Shaping a minibinder for a plasmid stabilization protein from Niveispirillum

The target was a plasmid stabilization protein from Niveispirillum, or possibly one domain of it. The site was a surface of helices with a short stretch of strand alongside, and the binder was a minibinder of 67 residues.

Target sequence: MASYEFSALAEEDALDIWCHIAADRPLAADRMLSRIHQAATRCAAFPGLGRRRLELSDDARVLPVDSYLLIYHAVPTGIIIDRILHAARDIDTEFSE

Starting binder sequence: QSLEETLEELSSQLELAAKFFPNMDRETKAKLMRKMAKKYGEAQKNKDPEEYEKLANERIEKILDEQ

The predicted pose of the binder on its target:
């Protein structure tokens, strides 16, 4: 069965997202983690689900999850989630170099 | 809401968060969970923040020991 793993940076990204939301809306923060998990599961089952974004890297794909972008790449066993970035705020900064 | 109700909600959220990152080492996971607990407690405007922090940290250690 296909699987997914979070990179160390993606793990920190997900917990930072939770902490940001939970300051005001703790239940919504939990729901966002669940949506990220569900999206990762779908991408592991169908690695081509996200759009190829060659400007990020040779093998990068991106799937929107609410206002965040799940950035991942395929591996033989499934996918590795590389980053989880806010669509309006973070992508230019993280990939401008 | 009461301190106990706040701690029960925190514990449920921390248990969920810990399940998403089974490969994160214990020290890193504990640091992030303390950050989560601090932000959660500030949002709930606790009247006894020192007692909340002590009890929250005890719950974090218990969750991590059970992994």

On the target's helices, the site mixed nonpolar residues such as L15, W18, A22, A23 and L33 with polar ones such as E11, E12, D30 and H37. The strand contributed Y4 and F6. All structures and binding effects described here were computed, and only experiments could confirm them.

The starting binder could not be placed reliably on the target. Every substitution was made in the binder, and each design was built on, and compared with, the best design so far.

The first design changed K to R at position 39 and Y to N at position 40, and predicted binding was reduced. Both positions lay in the binder's second helix, where the pair kept a positive charge but traded an aromatic ring for a small amide. Neither version had a dependable pose, so contacts could not explain the difference.

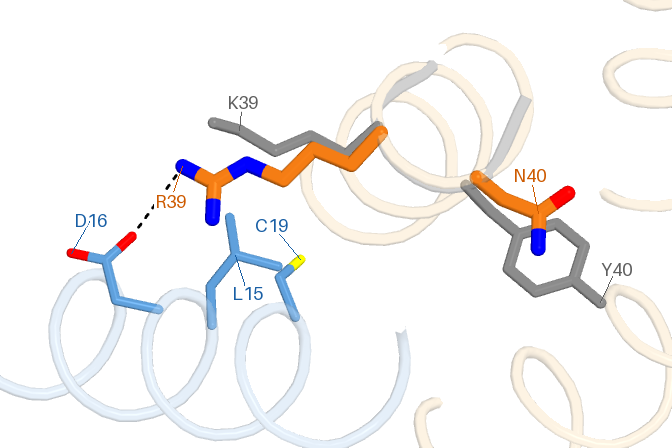
K to R at 39 and Y to N at 40 near target L15, D16 and C19, with the old binder laid onto the new pose; in the close-ups, old side chains are gray, new ones orange and target residues blue. These views use one predicted model apiece and draw its polar contacts as dashes; the discussion ignores those that don't recur across predictions.

Changing F to D at loop position 21 and A to L at position 43, in the second helix, was predicted to be deleterious. An acid replaced a hydrophobic ring while the helix gained bulk. The placement remained uncertain, and neither substitution could be singled out.

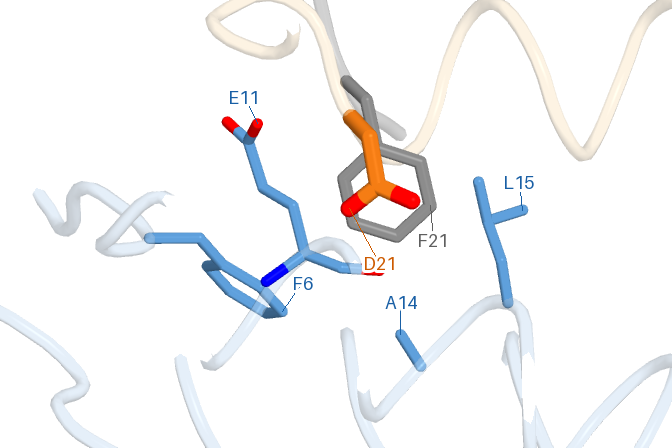
F to D at 21, with target F6, E11, A14 and L15.

With F to W at position 21 and N to Q at position 23, predicted binding was essentially unchanged. Both loop residues grew while keeping their chemical character, and the binder still found no convincing orientation. The starting sequence was kept.

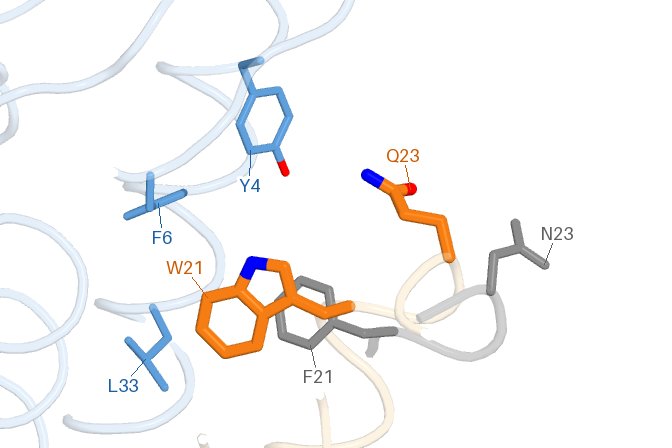
F to W at 21 and N to Q at 23 near target Y4, F6 and L33, with the old binder laid onto the new pose.

Next came L to I at position 16 and M to S at position 36, which reduced predicted binding. The first helix gained a side chain branched near the backbone, and the second lost a long nonpolar one. Both substitutions tend to weaken helices, but without a trustworthy pose the cause stayed open.

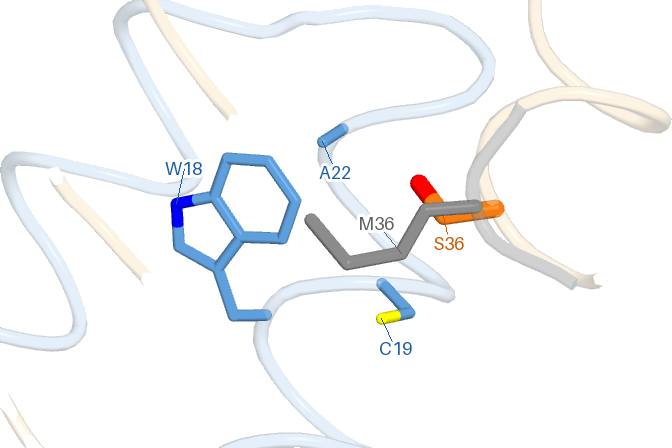
M to S at 36 near target W18, C19 and A22, with the old binder laid onto the new pose.

The pair F to M at position 20 and K to L at position 35 was predicted to be neutral. A flexible chain replaced the ring at the end of the first helix, and the second helix lost a charge. No reliable interface emerged, and the pair was set aside.

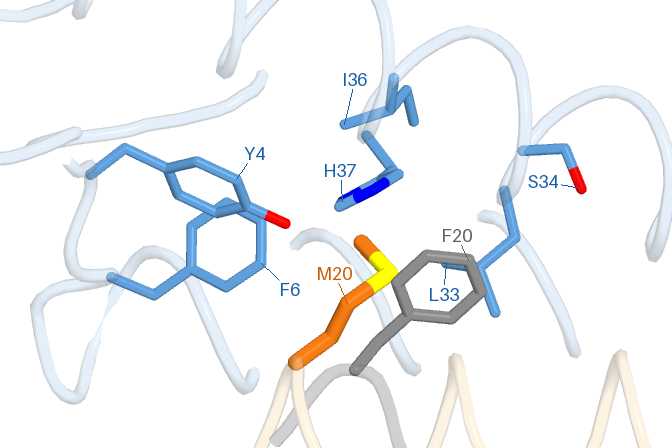
F to M at 20, with target Y4, F6, L33, S34, I36 and H37.

Q to S at position 13, together with F to L at position 20, was predicted to be beneficial. Now the binder took up a defined pose. Its S13 sat against target W18 and hydrogen-bonded to target D30. Its L20 rested on target L33 and H37, with a backbone hydrogen bond to target Y4. Smaller side chains may have let the first helix settle closer, although the two substitutions could not be credited separately. This became the best design so far.

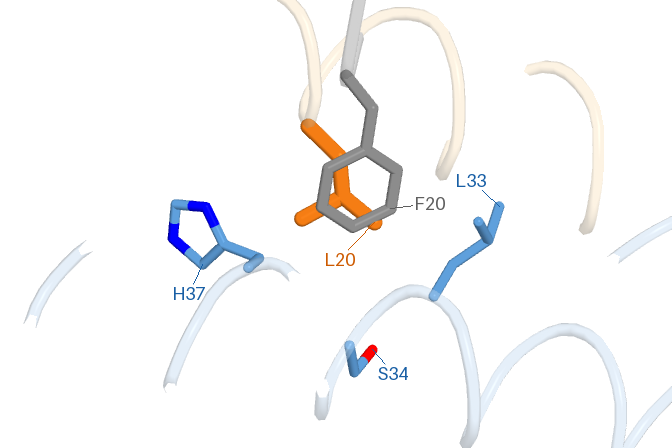
F to L at 20, with target L33, S34 and H37.

From there, L to I at position 20 left predicted binding about the same. Isoleucine kept the packing against target L33 and H37 and the backbone bond to Y4, and added a backbone bond to H37. The spot apparently accepted either shape of a medium aliphatic side chain. Leucine stayed.

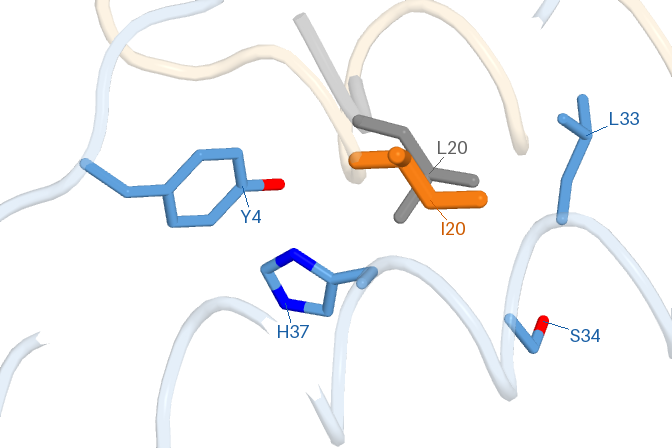
L to I at 20, with target Y4, L33, S34 and H37.

M to R at position 36 with K to H at position 39 was predicted to be strongly deleterious. The binder's M36 had lain across target L15 and W18, and its K39 against target C19. Afterward the pose was no longer dependable. A charged arginine would plausibly suit that nonpolar patch poorly, though the shorter histidine may also have contributed.

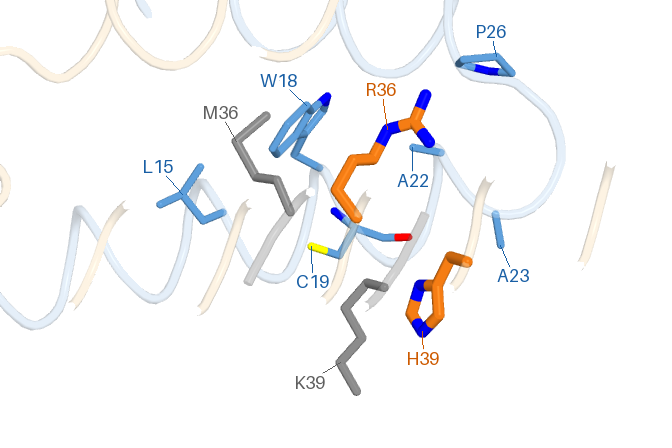
M to R at 36 and K to H at 39, with target L15, W18, C19, A22, A23 and P26.

When K to L at position 35 was combined with M to L at position 36, predicted binding fell sharply. The binder's K35 had formed a salt bridge with target E12 while leaning on target L15. Leucine could not supply that charge, and at position 36 it lacked methionine's flexible reach toward target L15 and W18. Either loss might explain why the defined pose disappeared.

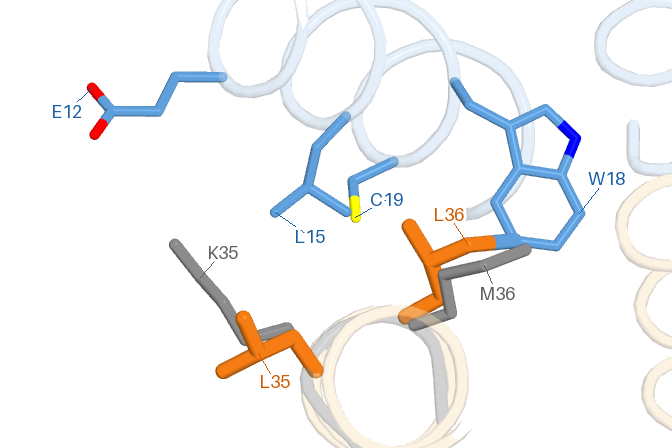
M to L at 36 and K to L at 35, with target E12, L15, W18 and C19.

L to Q at position 20 and F to Y at position 21 together reduced predicted binding. The leucine had covered target L33 and H37, and the phenylalanine had touched target F6. Both replacements brought polar groups into these packing contacts, which may be why the placement became uncertain again.

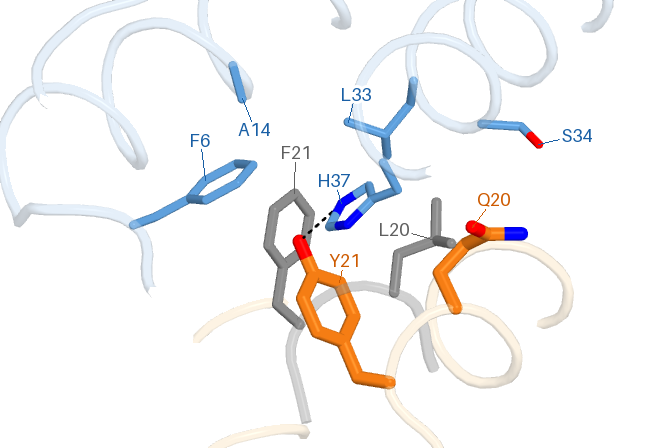
L to Q at 20 and F to Y at 21, with target F6, A14, L33, S34 and H37.

For M to S at position 24 with A to F at position 43, predicted binding was improved. In the loop, methionine had simply rested against target E11, whereas serine hydrogen-bonded to it. In the second helix, alanine had reached only target A23, whereas phenylalanine covered A22 as well. The binder's L32 also came into contact with target E11. A hydroxyl suits an acid, and small alanines leave room for a ring, so either substitution could have helped. Both were carried forward.

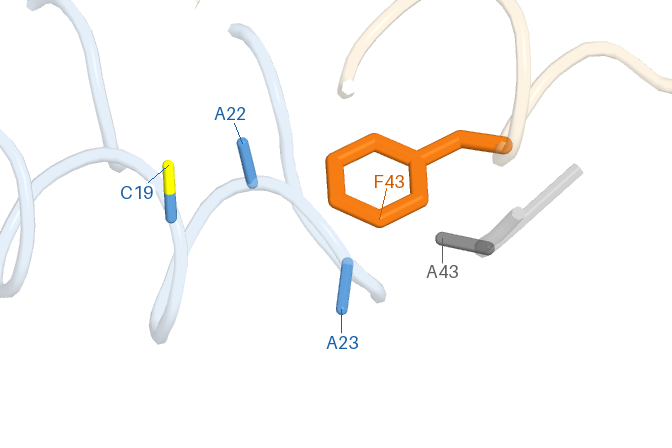
A to F at 43, with target C19, A22 and A23.

The design with L to D at position 16 and F to M at position 43 was predicted to be strongly deleterious. The binder's L16 had packed against target D30 and L33, so aspartate would have put one negative charge beside another. Methionine also removed the ring from target A22 and A23. The pose became unreliable, with charge repulsion a plausible but unisolated cause.

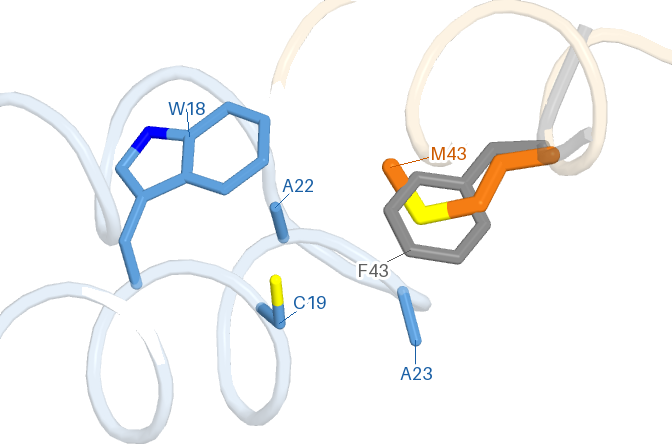
F to M at 43 near target W18, C19, A22 and A23, with the variant laid onto the earlier design's pose.

On its own, L to H at position 16 reduced predicted binding. Histidine stayed against target D30 and hydrogen-bonded to that residue's backbone and to target S34, but it gave up target L33. Across the interface, the binder's L32 moved from target E11 to L15, and its M36 lost touch with L15. The new hydrogen bonds apparently did not repay the lost nonpolar packing.

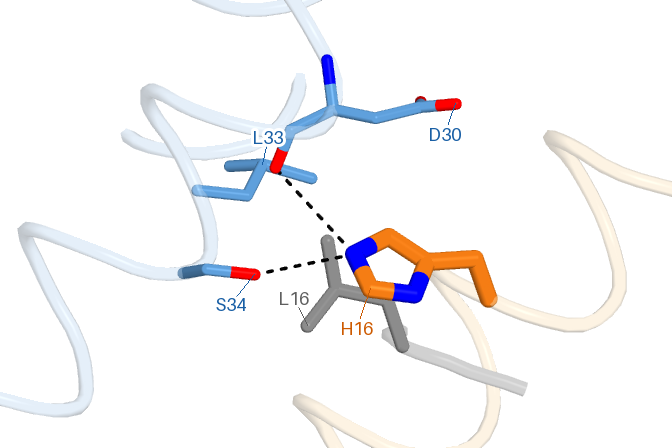
L to H at 16, with target D30, L33 and S34.

Substituting L to Q at position 32 and K to L at position 39 greatly reduced predicted binding. Glutamine turned a packing contact with target E11 into a hydrogen bond, and leucine touched target C19 as lysine had. Farther away, the binder's L20 lost its backbone bond to target Y4. That hinted at a shifted fit, but the contacts did not fully explain so large an effect.

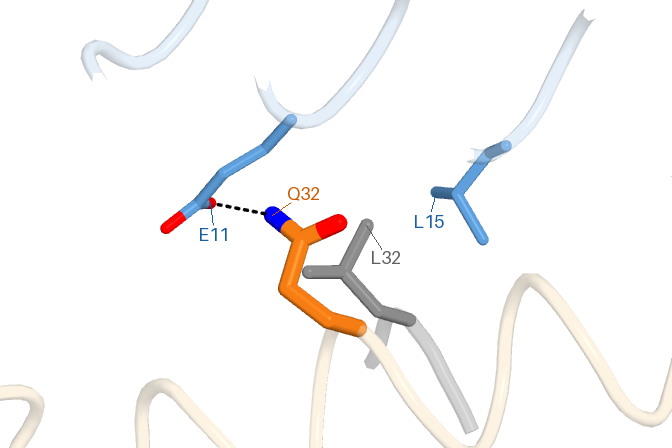
L to Q at 32, with target E11 and L15.

Y to H at position 40, paired with F to Y at position 43, was predicted to be deleterious. The binder's Y40 had spanned target W18 and P26, while the smaller histidine reached only W18. Tyrosine at 43 kept target A22 and A23, and added packing on C19 and a hydrogen bond to its backbone. Losing P26 may have outweighed those gains, though neither substitution was tested alone.

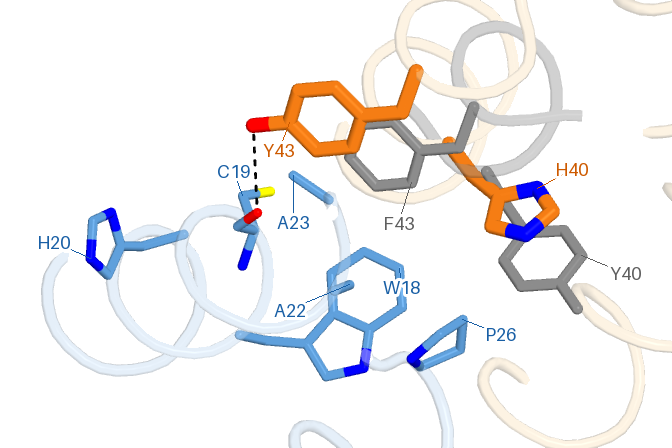
F to Y at 43 and Y to H at 40, with target W18, C19, H20, A22, A23 and P26.

With L to Y at position 16, predicted binding was greatly reduced. Tyrosine lay against target D30 and S34 and hydrogen-bonded to the S34 backbone, but like histidine it left L33. Elsewhere, the binder's N23 lost target E5, its F43 lost target A22, and its L32 shifted from target E11 to L15. The bulky ring probably disturbed the seating of the whole binder.

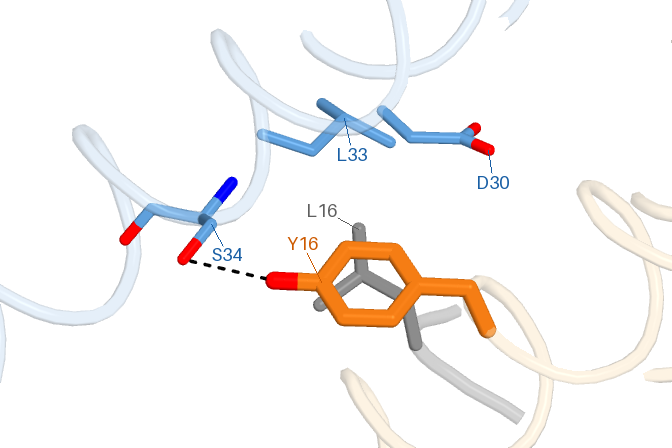
L to Y at 16, with target D30, L33 and S34.

A to L at position 17 was predicted to be strongly beneficial. The alanine, in the first helix, had made no consistent contact with the target, and leucine only grazed target L15 and L33. The binder's L20, however, gained packing against target I36. Direct contacts explained little of so large a gain; leucine may have filled space at the edge of the binder's core and steadied the helix. This became the best design so far.

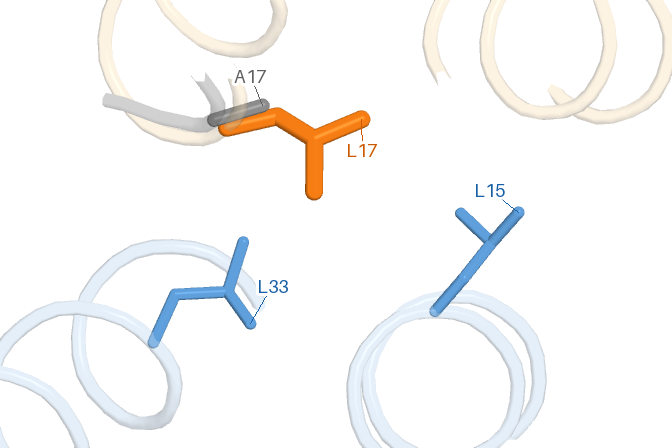
A to L at 17, with target L15 and L33.

F to L at position 21 was predicted to be neutral. Leucine lay against target F6 and E11 just as phenylalanine had, suggesting that nonpolar bulk mattered more here than an aromatic ring. Phenylalanine was kept.

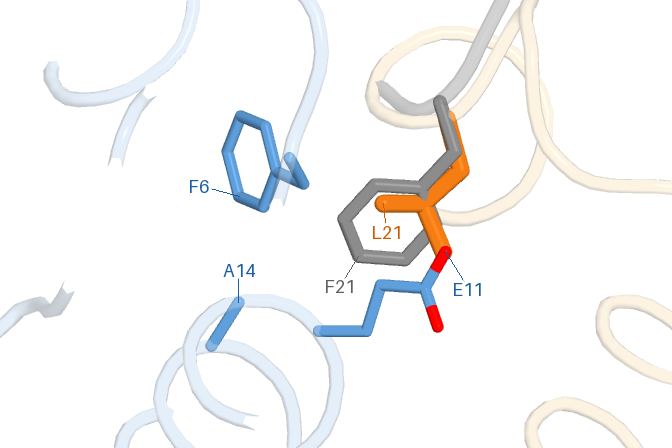
F to L at 21, with target F6, E11 and A14.

The best design overall therefore carried Q to S at 13, A to L at 17, F to L at 20, M to S at 24 and A to F at 43. Its predicted binding was greatly improved over the start, and its interface was modelled with confidence.

Final binder sequence: QSLEETLEELSSSLELLAKLFPNSDRETKAKLMRKMAKKYGEFQKNKDPEEYEKLANERIEKILDEQ

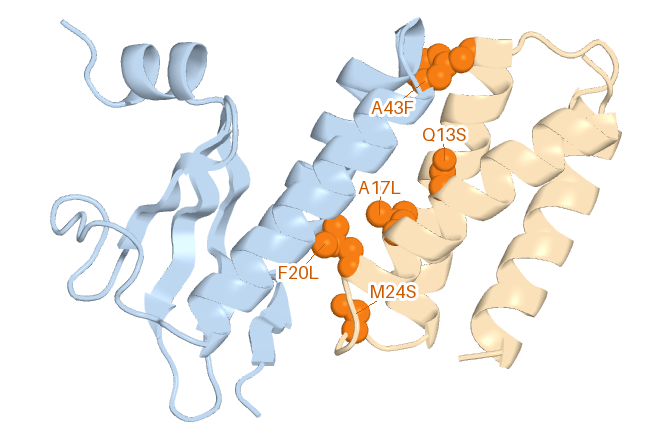
The whole final complex, with the target pale blue, the binder pale orange and the side chains that differ from the start as orange spheres.

So what did this target want? Along the binder's first helix, the predictions favored a small polar S13 beside target W18 and D30, and leucines at 16, 17 and 20. L16 covered target L33, and L17 helped despite little direct contact. L20 met target F6, I36 and H37, and isoleucine had been tolerated there. In the loop, they favored phenylalanine or leucine at 21 against target F6. The binder's P22 and N23 lay along target Y4, and its S24 offered a hydroxyl to target E11.

On the second helix, the favored design kept L32 against target E11, a positive K35 at target E12, a flexible M36 over target L15 and W18, and K39 against target C19. Aromatic Y40 spanned target W18 and P26, and F43 covered target A22 and A23. Much of that evidence came from paired substitutions, so individual roles remained inferences.

The predictions argued most clearly against polar rings at position 16, and more tentatively against an acid near target D30, a charge over target L15 and W18, or removing the partner of target E12. Above all, they favored preserving well-fitted nonpolar packing over trading it for extra hydrogen bonds.